Engineer: The site features a glutamate on a helix, with acidic, basic and greasy neighbours. It belongs to a Rhizobium VapC family toxin, from a type II toxin-antitoxin system.

The target sequence: MRVIDSSVWIEILADGPCAGRLLEDVPAPQEIAMPSIIELELAKWIAREADSATLRKFLAFSSQCISAPLDTKRALMAAEVHRDLKLATADAIVYAAALEFEAELVTCDRHFESLPQVLYIPNK

The starting nanobody: EVQLVESGGGQVETGGSLRLSCQASGSGANSYMIAWFRQRPGKEREFVATITSSGRYTTYGSSVKGRFTISRDNAKSTVYLQMNSLKPEDTAVYYCYAFPGSDRSWGQGTQVTVSS

Modelled complex:
Amino acid sequence: MRVIDSSVWIEILADGPCAGRLLEDVPAPQEIAMPSIIELELAKWIAREADSATLRKFLAFSSQCISAPLDTKRALMAAEVHRDLKLATADAIVYAAALEFEAELVTCDRHFESLPQVLYIPNK
Amino acid sequence: EVQLVESGGGQVETGGSLRLSCQASGSGANSYMIAWFRQRPGKEREFVATITSSGRYTTYGSSVKGRFTISRDNAKSTVYLQMNSLKPEDTAVYYCYAFPGSDRSWGQGTQVTVSS
């Protein structure tokens, strides 16, 4: 089980220099937990930097993933993660979901580098 | 800034139990999310369990879920790992770690040995 962070999806969708390497760490969609905050971040980025076809393709893929909506239980856990780890709110929501699903978080974001259950892949 | 000292390790037979303690001291000792990690012989450190500063939320590694319980007593600034149904593969040095942190946020470790 993995959570794939927005920083990874963005590198892949932009066909950036690390896209091919990052794809090796993206499992089949049935092995991905997809927090709704990541869907929000990707929808915003795609609307700004890509097109409606790209959005439809992403949503079709995301619909095959395991859904992790921000419900009350996850929100309250994320609030404690935000306070305890000094992560920004979106990062705390993502990390709390990774902990709850016992999932490895795959990310290019250095803020996660030292945390348990994180595969940090620098994109520089 | 926070110092962690592990204790309670020792030798136990397969199927037995141990309780590890992680004593926190220093400024803000109760304000940290605390995790237990372990290092098995010849392996990298692996995640065991974590608990939020309030003690309200816990998470476990898949290999220990259902057998180990993390808890804390903030009046004593201590985090506990109750280890039940121990197996030879649980033999490791157990470390506690305070988040967010650096190399200094680790305790020195306590040895657990599970004999056949």

What does the interface look like?

Analyst: That glutamate is the target's Glu80, numbering each chain sequentially rather than by an antibody scheme. The binder's CDR2 lies along Leu76 to Asp84, while CDR3 and the framework cover Leu85 and the loop around Pro116. All structures here are models, and every verdict on binding is computed, not measured.

Engineer: Take S54N with Y57I, both in CDR2. Does the pair favour binding or disfavour it?

Analyst: Disfavours it, the prediction says. In the starting design, our template, Ser54 hydrogen-bonds to the target's Glu80, and Tyr57 rests on Leu76, Met77 and Glu80. The variant has no reliable placement. A shorter, branched isoleucine may cover that patch poorly, but either mutation could be responsible.

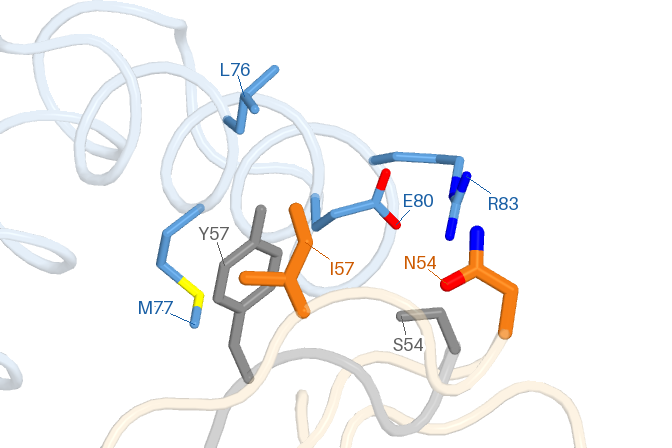
Y57I and S54N near Leu76, Met77, Glu80 and Arg83, with old side chains gray, new ones orange and target residues blue. The close-ups each come from a single predicted structure, whose polar contacts are dashed; some don't hold up in repeat predictions, and the text doesn't count them.

Engineer: Do R56M and Y57M, also in CDR2, weaken or strengthen binding?

Analyst: They strengthen predicted binding, and this becomes the template. Arg56 only grazes the target's Glu80, whereas Met56 lies against Met77. Met57 keeps the tyrosine's contact with Met77 and reaches the target's Leu99, giving up Leu76 and Glu80. Flexible, nonpolar side chains plausibly suit this greasy surface, though the credit belongs to the pair.

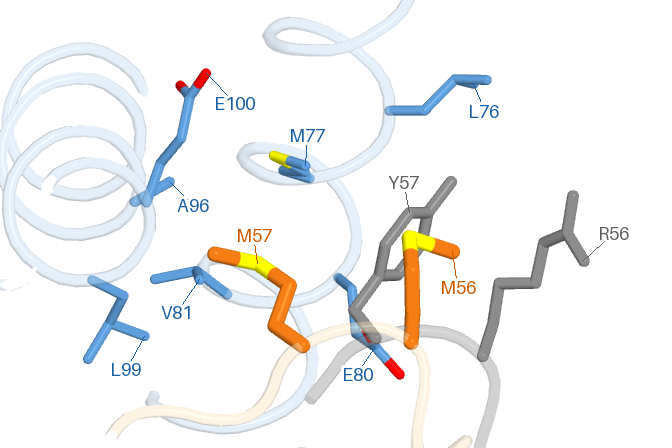
Y57M and R56M beside the target's Leu76, Met77, Glu80 and Leu99.

Engineer: Does S53D in CDR2, with P100E in CDR3, weaken binding?

Analyst: Yes, sharply, according to the model, which finds no dependable arrangement. The binder's Ser53 hydrogen-bonds to the target's Asp84 through both side chain and backbone, while Pro100 skims Asp84, Leu85 and Lys86. Both mutations put negative charge near Asp84, so repulsion is a reasonable guess.

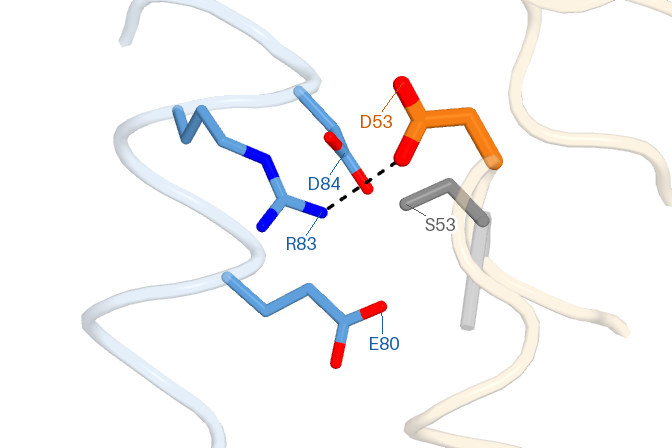
S53D with the target's Glu80, Arg83 and Asp84.

Engineer: Does S53F alone favour binding or disfavour it?

Analyst: It is predicted to disfavour it heavily, leaving the docking uncertain. Phenylalanine has no hydroxyl to offer the target's Asp84, and its ring needs far more room. Since it is uncharged, this suggests that serine's size or hydrogen bonding matters in itself.

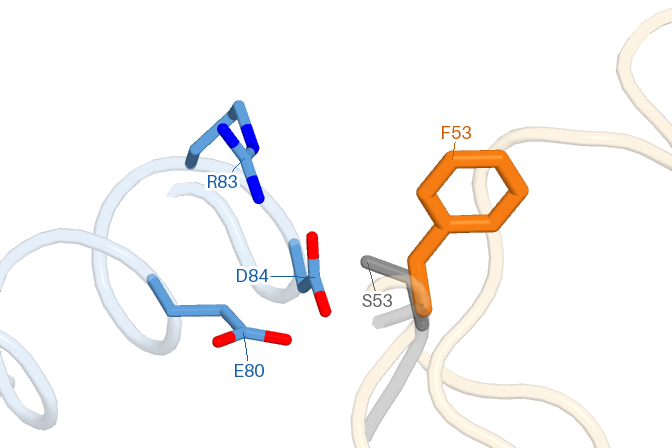
S53F near the target's Glu80, Arg83 and Asp84.

Engineer: And S53F together with F99S in CDR3: weaker or stronger?

Analyst: Much weaker in the prediction, again without a trustworthy complex. The template's Phe99 sits on the target's Leu115 and Pro116, which a small polar serine would cover poorly. But S53F does heavy damage alone, so this says little about F99S.

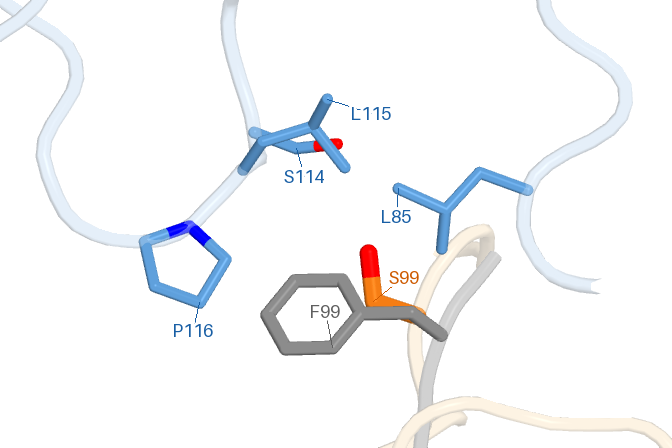
F99S beside the target's Leu85, Ser114, Leu115 and Pro116.

Engineer: Does M56Y weaken binding?

Analyst: Yes, the expected binding falls. Met56 leans on the target's Met77, and with tyrosine the model cannot settle on a placement. A rigid ring may fit this spot less easily than a chain that bends.

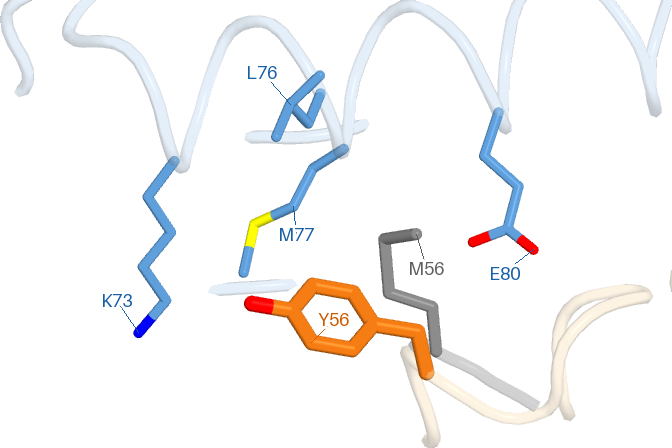
M56Y with the target's Lys73, Leu76, Met77 and Glu80.

Engineer: Do S54K and P100R favour binding or disfavour it?

Analyst: They favour it in the model, and both carry forward into the template. Lys54 loses serine's side-chain hydrogen bond to the target's Glu80, keeps the backbone one, and lies against Arg83 despite their like charges. Arg100, like the proline, makes only glancing contact. The binder's Met56 also shifts from Met77 to Leu76, and its Phe37 meets Pro116. Positive charge may complement Glu80 and Asp84, but neither new residue shows a salt bridge, so the contacts leave the gain partly unexplained.

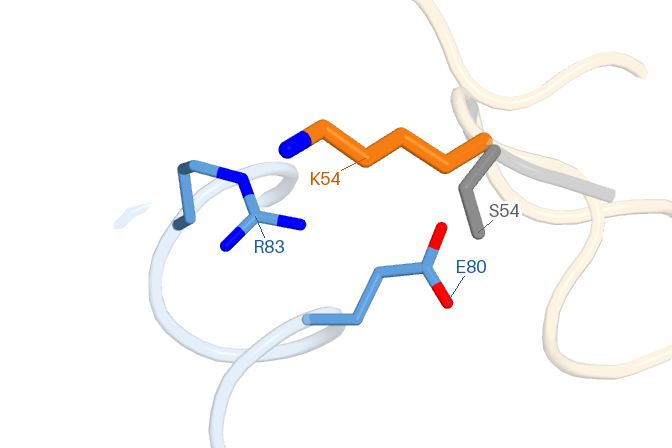
S54K beside the target's Glu80 and Arg83.

Engineer: Does T52Q, in CDR2, weaken or strengthen binding?

Analyst: It weakens predicted binding greatly. Thr52 both nestles against the target's Glu80 and hydrogen-bonds to it, whereas the variant has no credible docking. Glutamine can hydrogen-bond too, so the site probably needs a polar group at threonine's short reach.

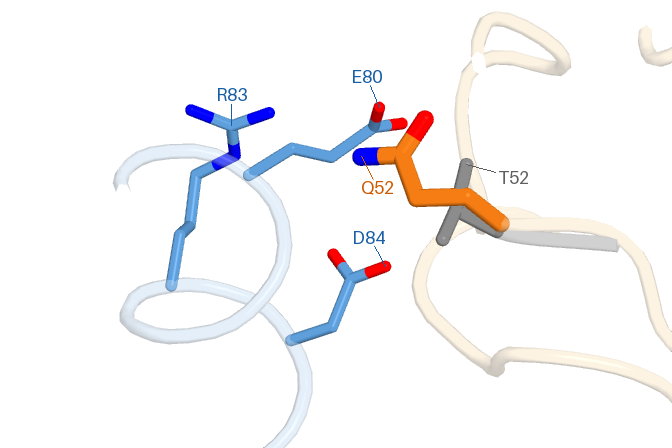
T52Q, laid onto the earlier design's pose, near the target's Glu80, Arg83 and Asp84.

Engineer: Does M33K in CDR1, with T52V, weaken binding?

Analyst: Yes, the computed loss is large, and the binder's position is unresolved. Met33 rests on the target's Asp84 and Leu85, and lysine would bring a charge against that leucine. Valine keeps Thr52's shape but lacks the hydroxyl for Glu80. Either could account for it.

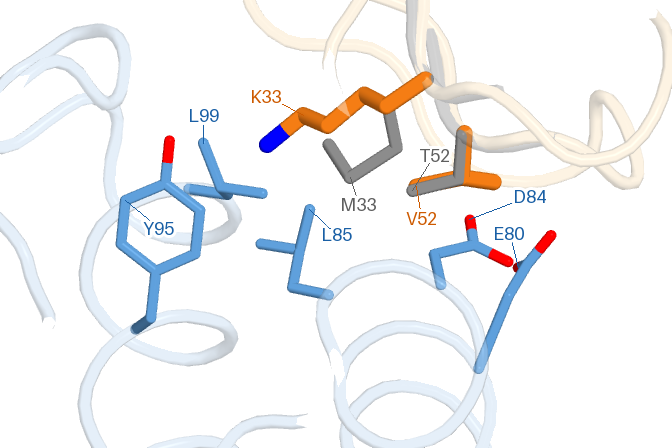
M33K and T52V, laid onto the earlier design's pose, with the target's Glu80, Asp84, Leu85 and Tyr95.

Engineer: Do Y97T and R104S, both in CDR3, favour binding or disfavour it?

Analyst: Neither, the prediction suggests, so the template stays. Tyr97 hydrogen-bonds to the backbone of the target's Ser114, and Arg104 also bonds to that serine. Their shorter replacements make no lasting contact, and the binder's Gly101 loses its backbone bond with Asp84. Meanwhile its Met33 moves from Asp84 to Tyr95 and Pro116. The lost bonds appear dispensable, or that repacking offsets them.

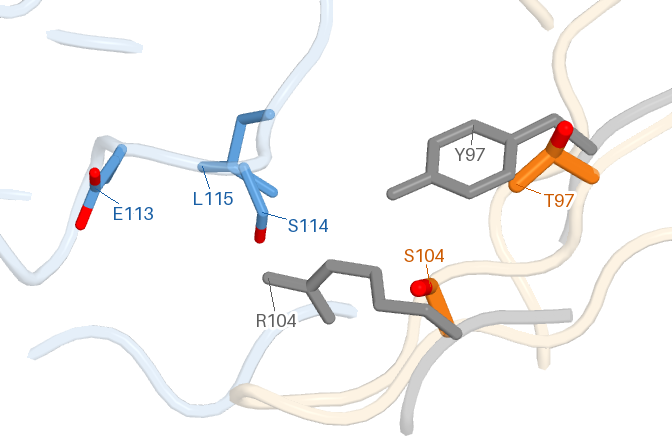
R104S and Y97T near the target's Glu113, Ser114 and Leu115.

Engineer: Do S53I and T59D, in CDR2, weaken or strengthen binding?

Analyst: They weaken it severely in the model, with no convincing fit. Isoleucine removes Ser53's hydroxyl from the target's Asp84. Thr59 hydrogen-bonds to the backbone of the target's Leu99 and touches both it and Glu102, which could repel an aspartate. The two effects cannot be separated.

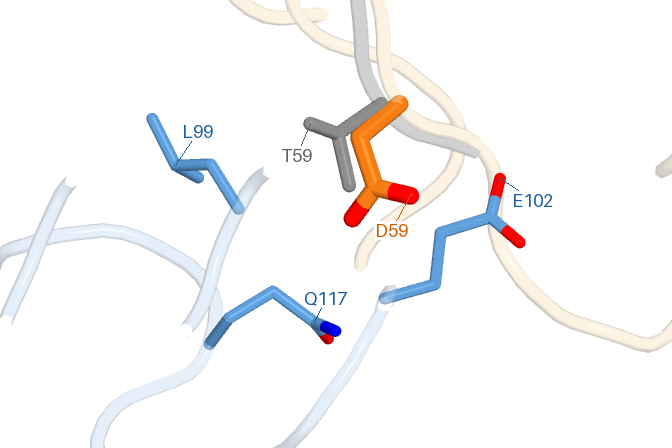
T59D, laid onto the earlier design's pose, beside the target's Leu99, Glu102 and Gln117.

Engineer: Does M56R with R104E weaken binding?

Analyst: Yes, predicted binding drops steeply and no placement is secure. The template's Met56 lies on the target's Leu76 and Glu80, with a backbone hydrogen bond to the latter. Arginine may suit the leucine less, and glutamate may lose Arg104's bond to Ser114. Yet the starting design docks with Arg56, so the charge reversal at 104 could matter too.

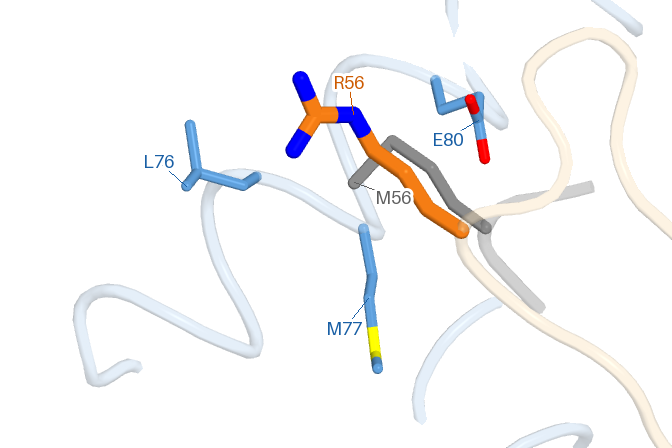
M56R with the target's Leu76, Met77 and Glu80.

Engineer: Does F99L, in CDR3, favour binding or disfavour it?

Analyst: It favours modelled binding and joins the template. The binder's new Leu99 keeps phenylalanine's contacts with the target's Leu115 and Pro116 but leaves Leu85, and its Met33 comes off Asp84. Contacts alone don't explain the gain. Perhaps a smaller nonpolar side chain sits more comfortably against that loop.

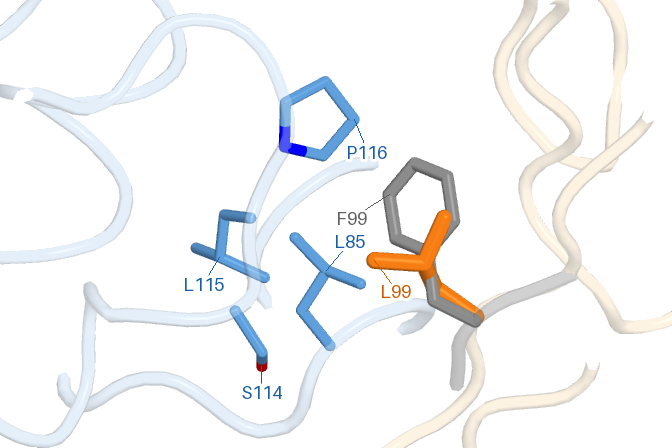
F99L near the target's Leu85, Ser114, Leu115 and Pro116.

Engineer: Do S53R and Y97H weaken or strengthen binding?

Analyst: They weaken it markedly by prediction, leaving the complex ill-defined. Arginine might seem a natural partner for the target's Asp84, but it is far longer than Ser53. Histidine may not reach the Ser114 backbone as Tyr97 does. Since an earlier variant tolerates losing that bond, position 53 is the likelier cause.

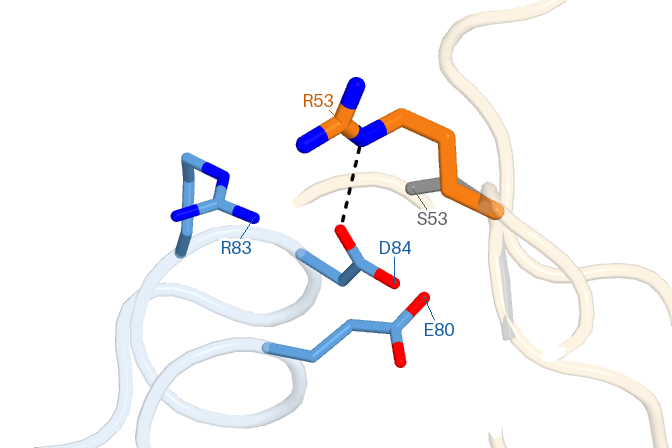
S53R beside the target's Glu80, Arg83 and Asp84.

Engineer: Does Y97E with R100D weaken binding?

Analyst: Yes, the model expects weaker binding. Tyr97's bond to the target's Ser114 and Arg100's light touch on Asp84 disappear, and neither acid finds a steady partner. The binder also loses backbone bonds from Tyr60 to Glu102 and from Gly101 to Asp84, and its Leu99 slips off Leu115. Added negative charge may unsettle it on this acidic surface.

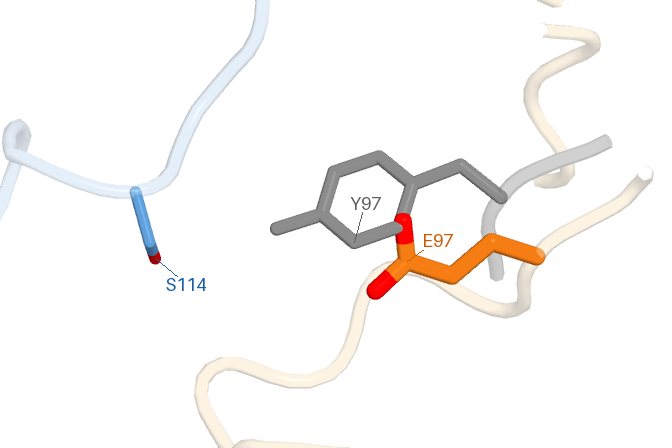
Y97E with the target's Ser114.

Engineer: Do M56E and R104Y favour binding or disfavour it?

Analyst: They strongly disfavour predicted binding, and the docking is doubtful. Glutamate replaces Met56's nonpolar contact with the target's Leu76 and Glu80, setting an acid beside an acid. Tyrosine also replaces Arg104, which touches and bonds to Ser114. Repulsion is plausible, though unproven in a paired change.

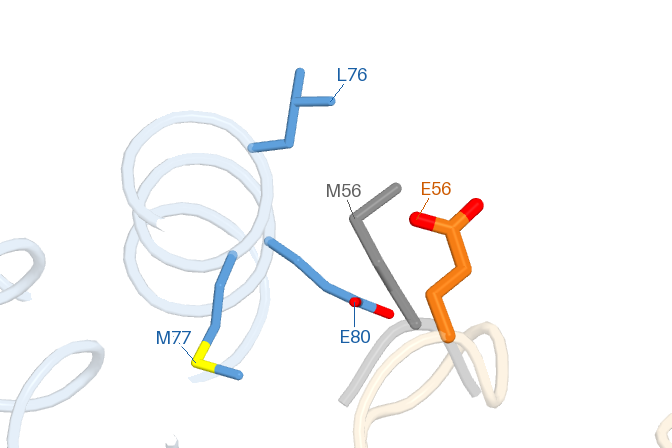
M56E near the target's Leu76, Met77 and Glu80.

Engineer: Do S53Q and M56K weaken or strengthen binding?

Analyst: They weaken computed binding by a wide margin, with no clear way to dock. Glutamine is polar but probably too long to reproduce Ser53's bond with the target's Asp84. Lysine could complement Glu80, yet it brings charge to where Met56 covers Leu76. Either may contribute.

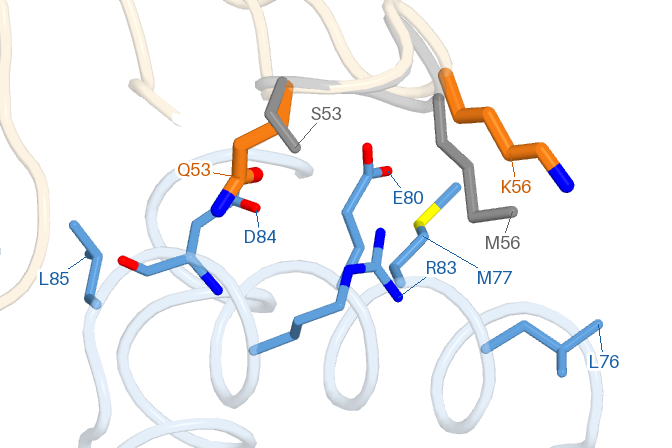
M56K and S53Q, laid onto the earlier design's pose, with the target's Leu76, Glu80, Arg83 and Asp84.

Engineer: Does T50A in CDR2, with L99I in CDR3, weaken binding?

Analyst: Yes, the prediction is weaker. Thr50 brushes the target's Leu99, while alanine makes no steady contact. The binder's Ile99 keeps Pro116 but trades Leu115 for Leu85. Its Ser53 gains a bond to Arg83, but its Thr59 and Tyr60 lose hold of Glu102. Isoleucine's branching near the backbone may shift the fit, though T50A could share the blame.

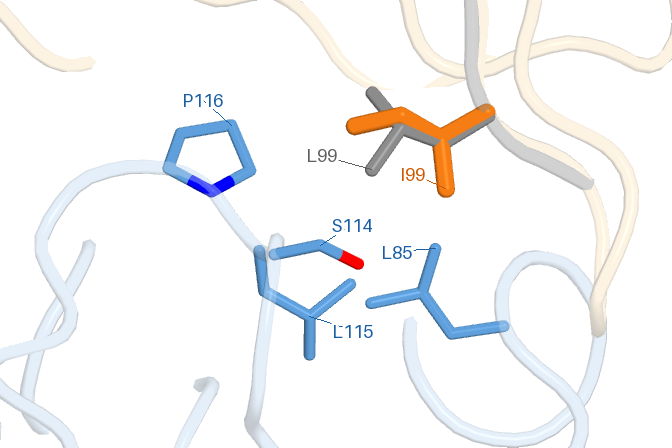
L99I beside the target's Leu85, Ser114, Leu115 and Pro116.

Engineer: Which design comes out best overall?

Analyst: The template carrying S54K, R56M, Y57M, F99L and P100R. Its interface is confidently modelled, and it is predicted to bind far better than the start.

Its sequence: EVQLVESGGGQVETGGSLRLSCQASGSGANSYMIAWFRQRPGKEREFVATITSKGMMTTYGSSVKGRFTISRDNAKSTVYLQMNSLKPEDTAVYYCYALRGSDRSWGQGTQVTVSS

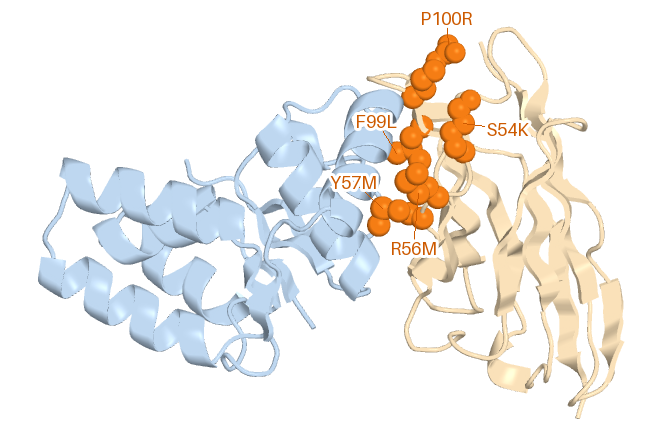
The whole final complex, with the target pale blue, the binder pale orange and side chains that differ from the start as orange spheres.

Engineer: So what does this target want from a binder?

Analyst: The predictions favour short hydroxyl side chains facing its acidic helix: Thr52 for Glu80 and Ser53 for Asp84. They favour flexible, nonpolar methionines at binder positions 56 and 57, covering the target's Leu76, Met77, Ala96 and Leu99. Leucine at binder position 99 suits Leu115 and Pro116, supported by Met33 on Leu85 and by Phe37 and Phe47 on Pro116. The binder's Thr59, Tyr60 and Lys65 hold the edge around Glu102.

Lys54 and Arg100 are favoured as a pair, while the bonds to Ser114 look negotiable. Avoid enlarging binder positions 52 and 53 or putting tyrosine at 56. Be wary of new acidic side chains too: every variant that adds one is predicted to bind worse, although each also carries another mutation.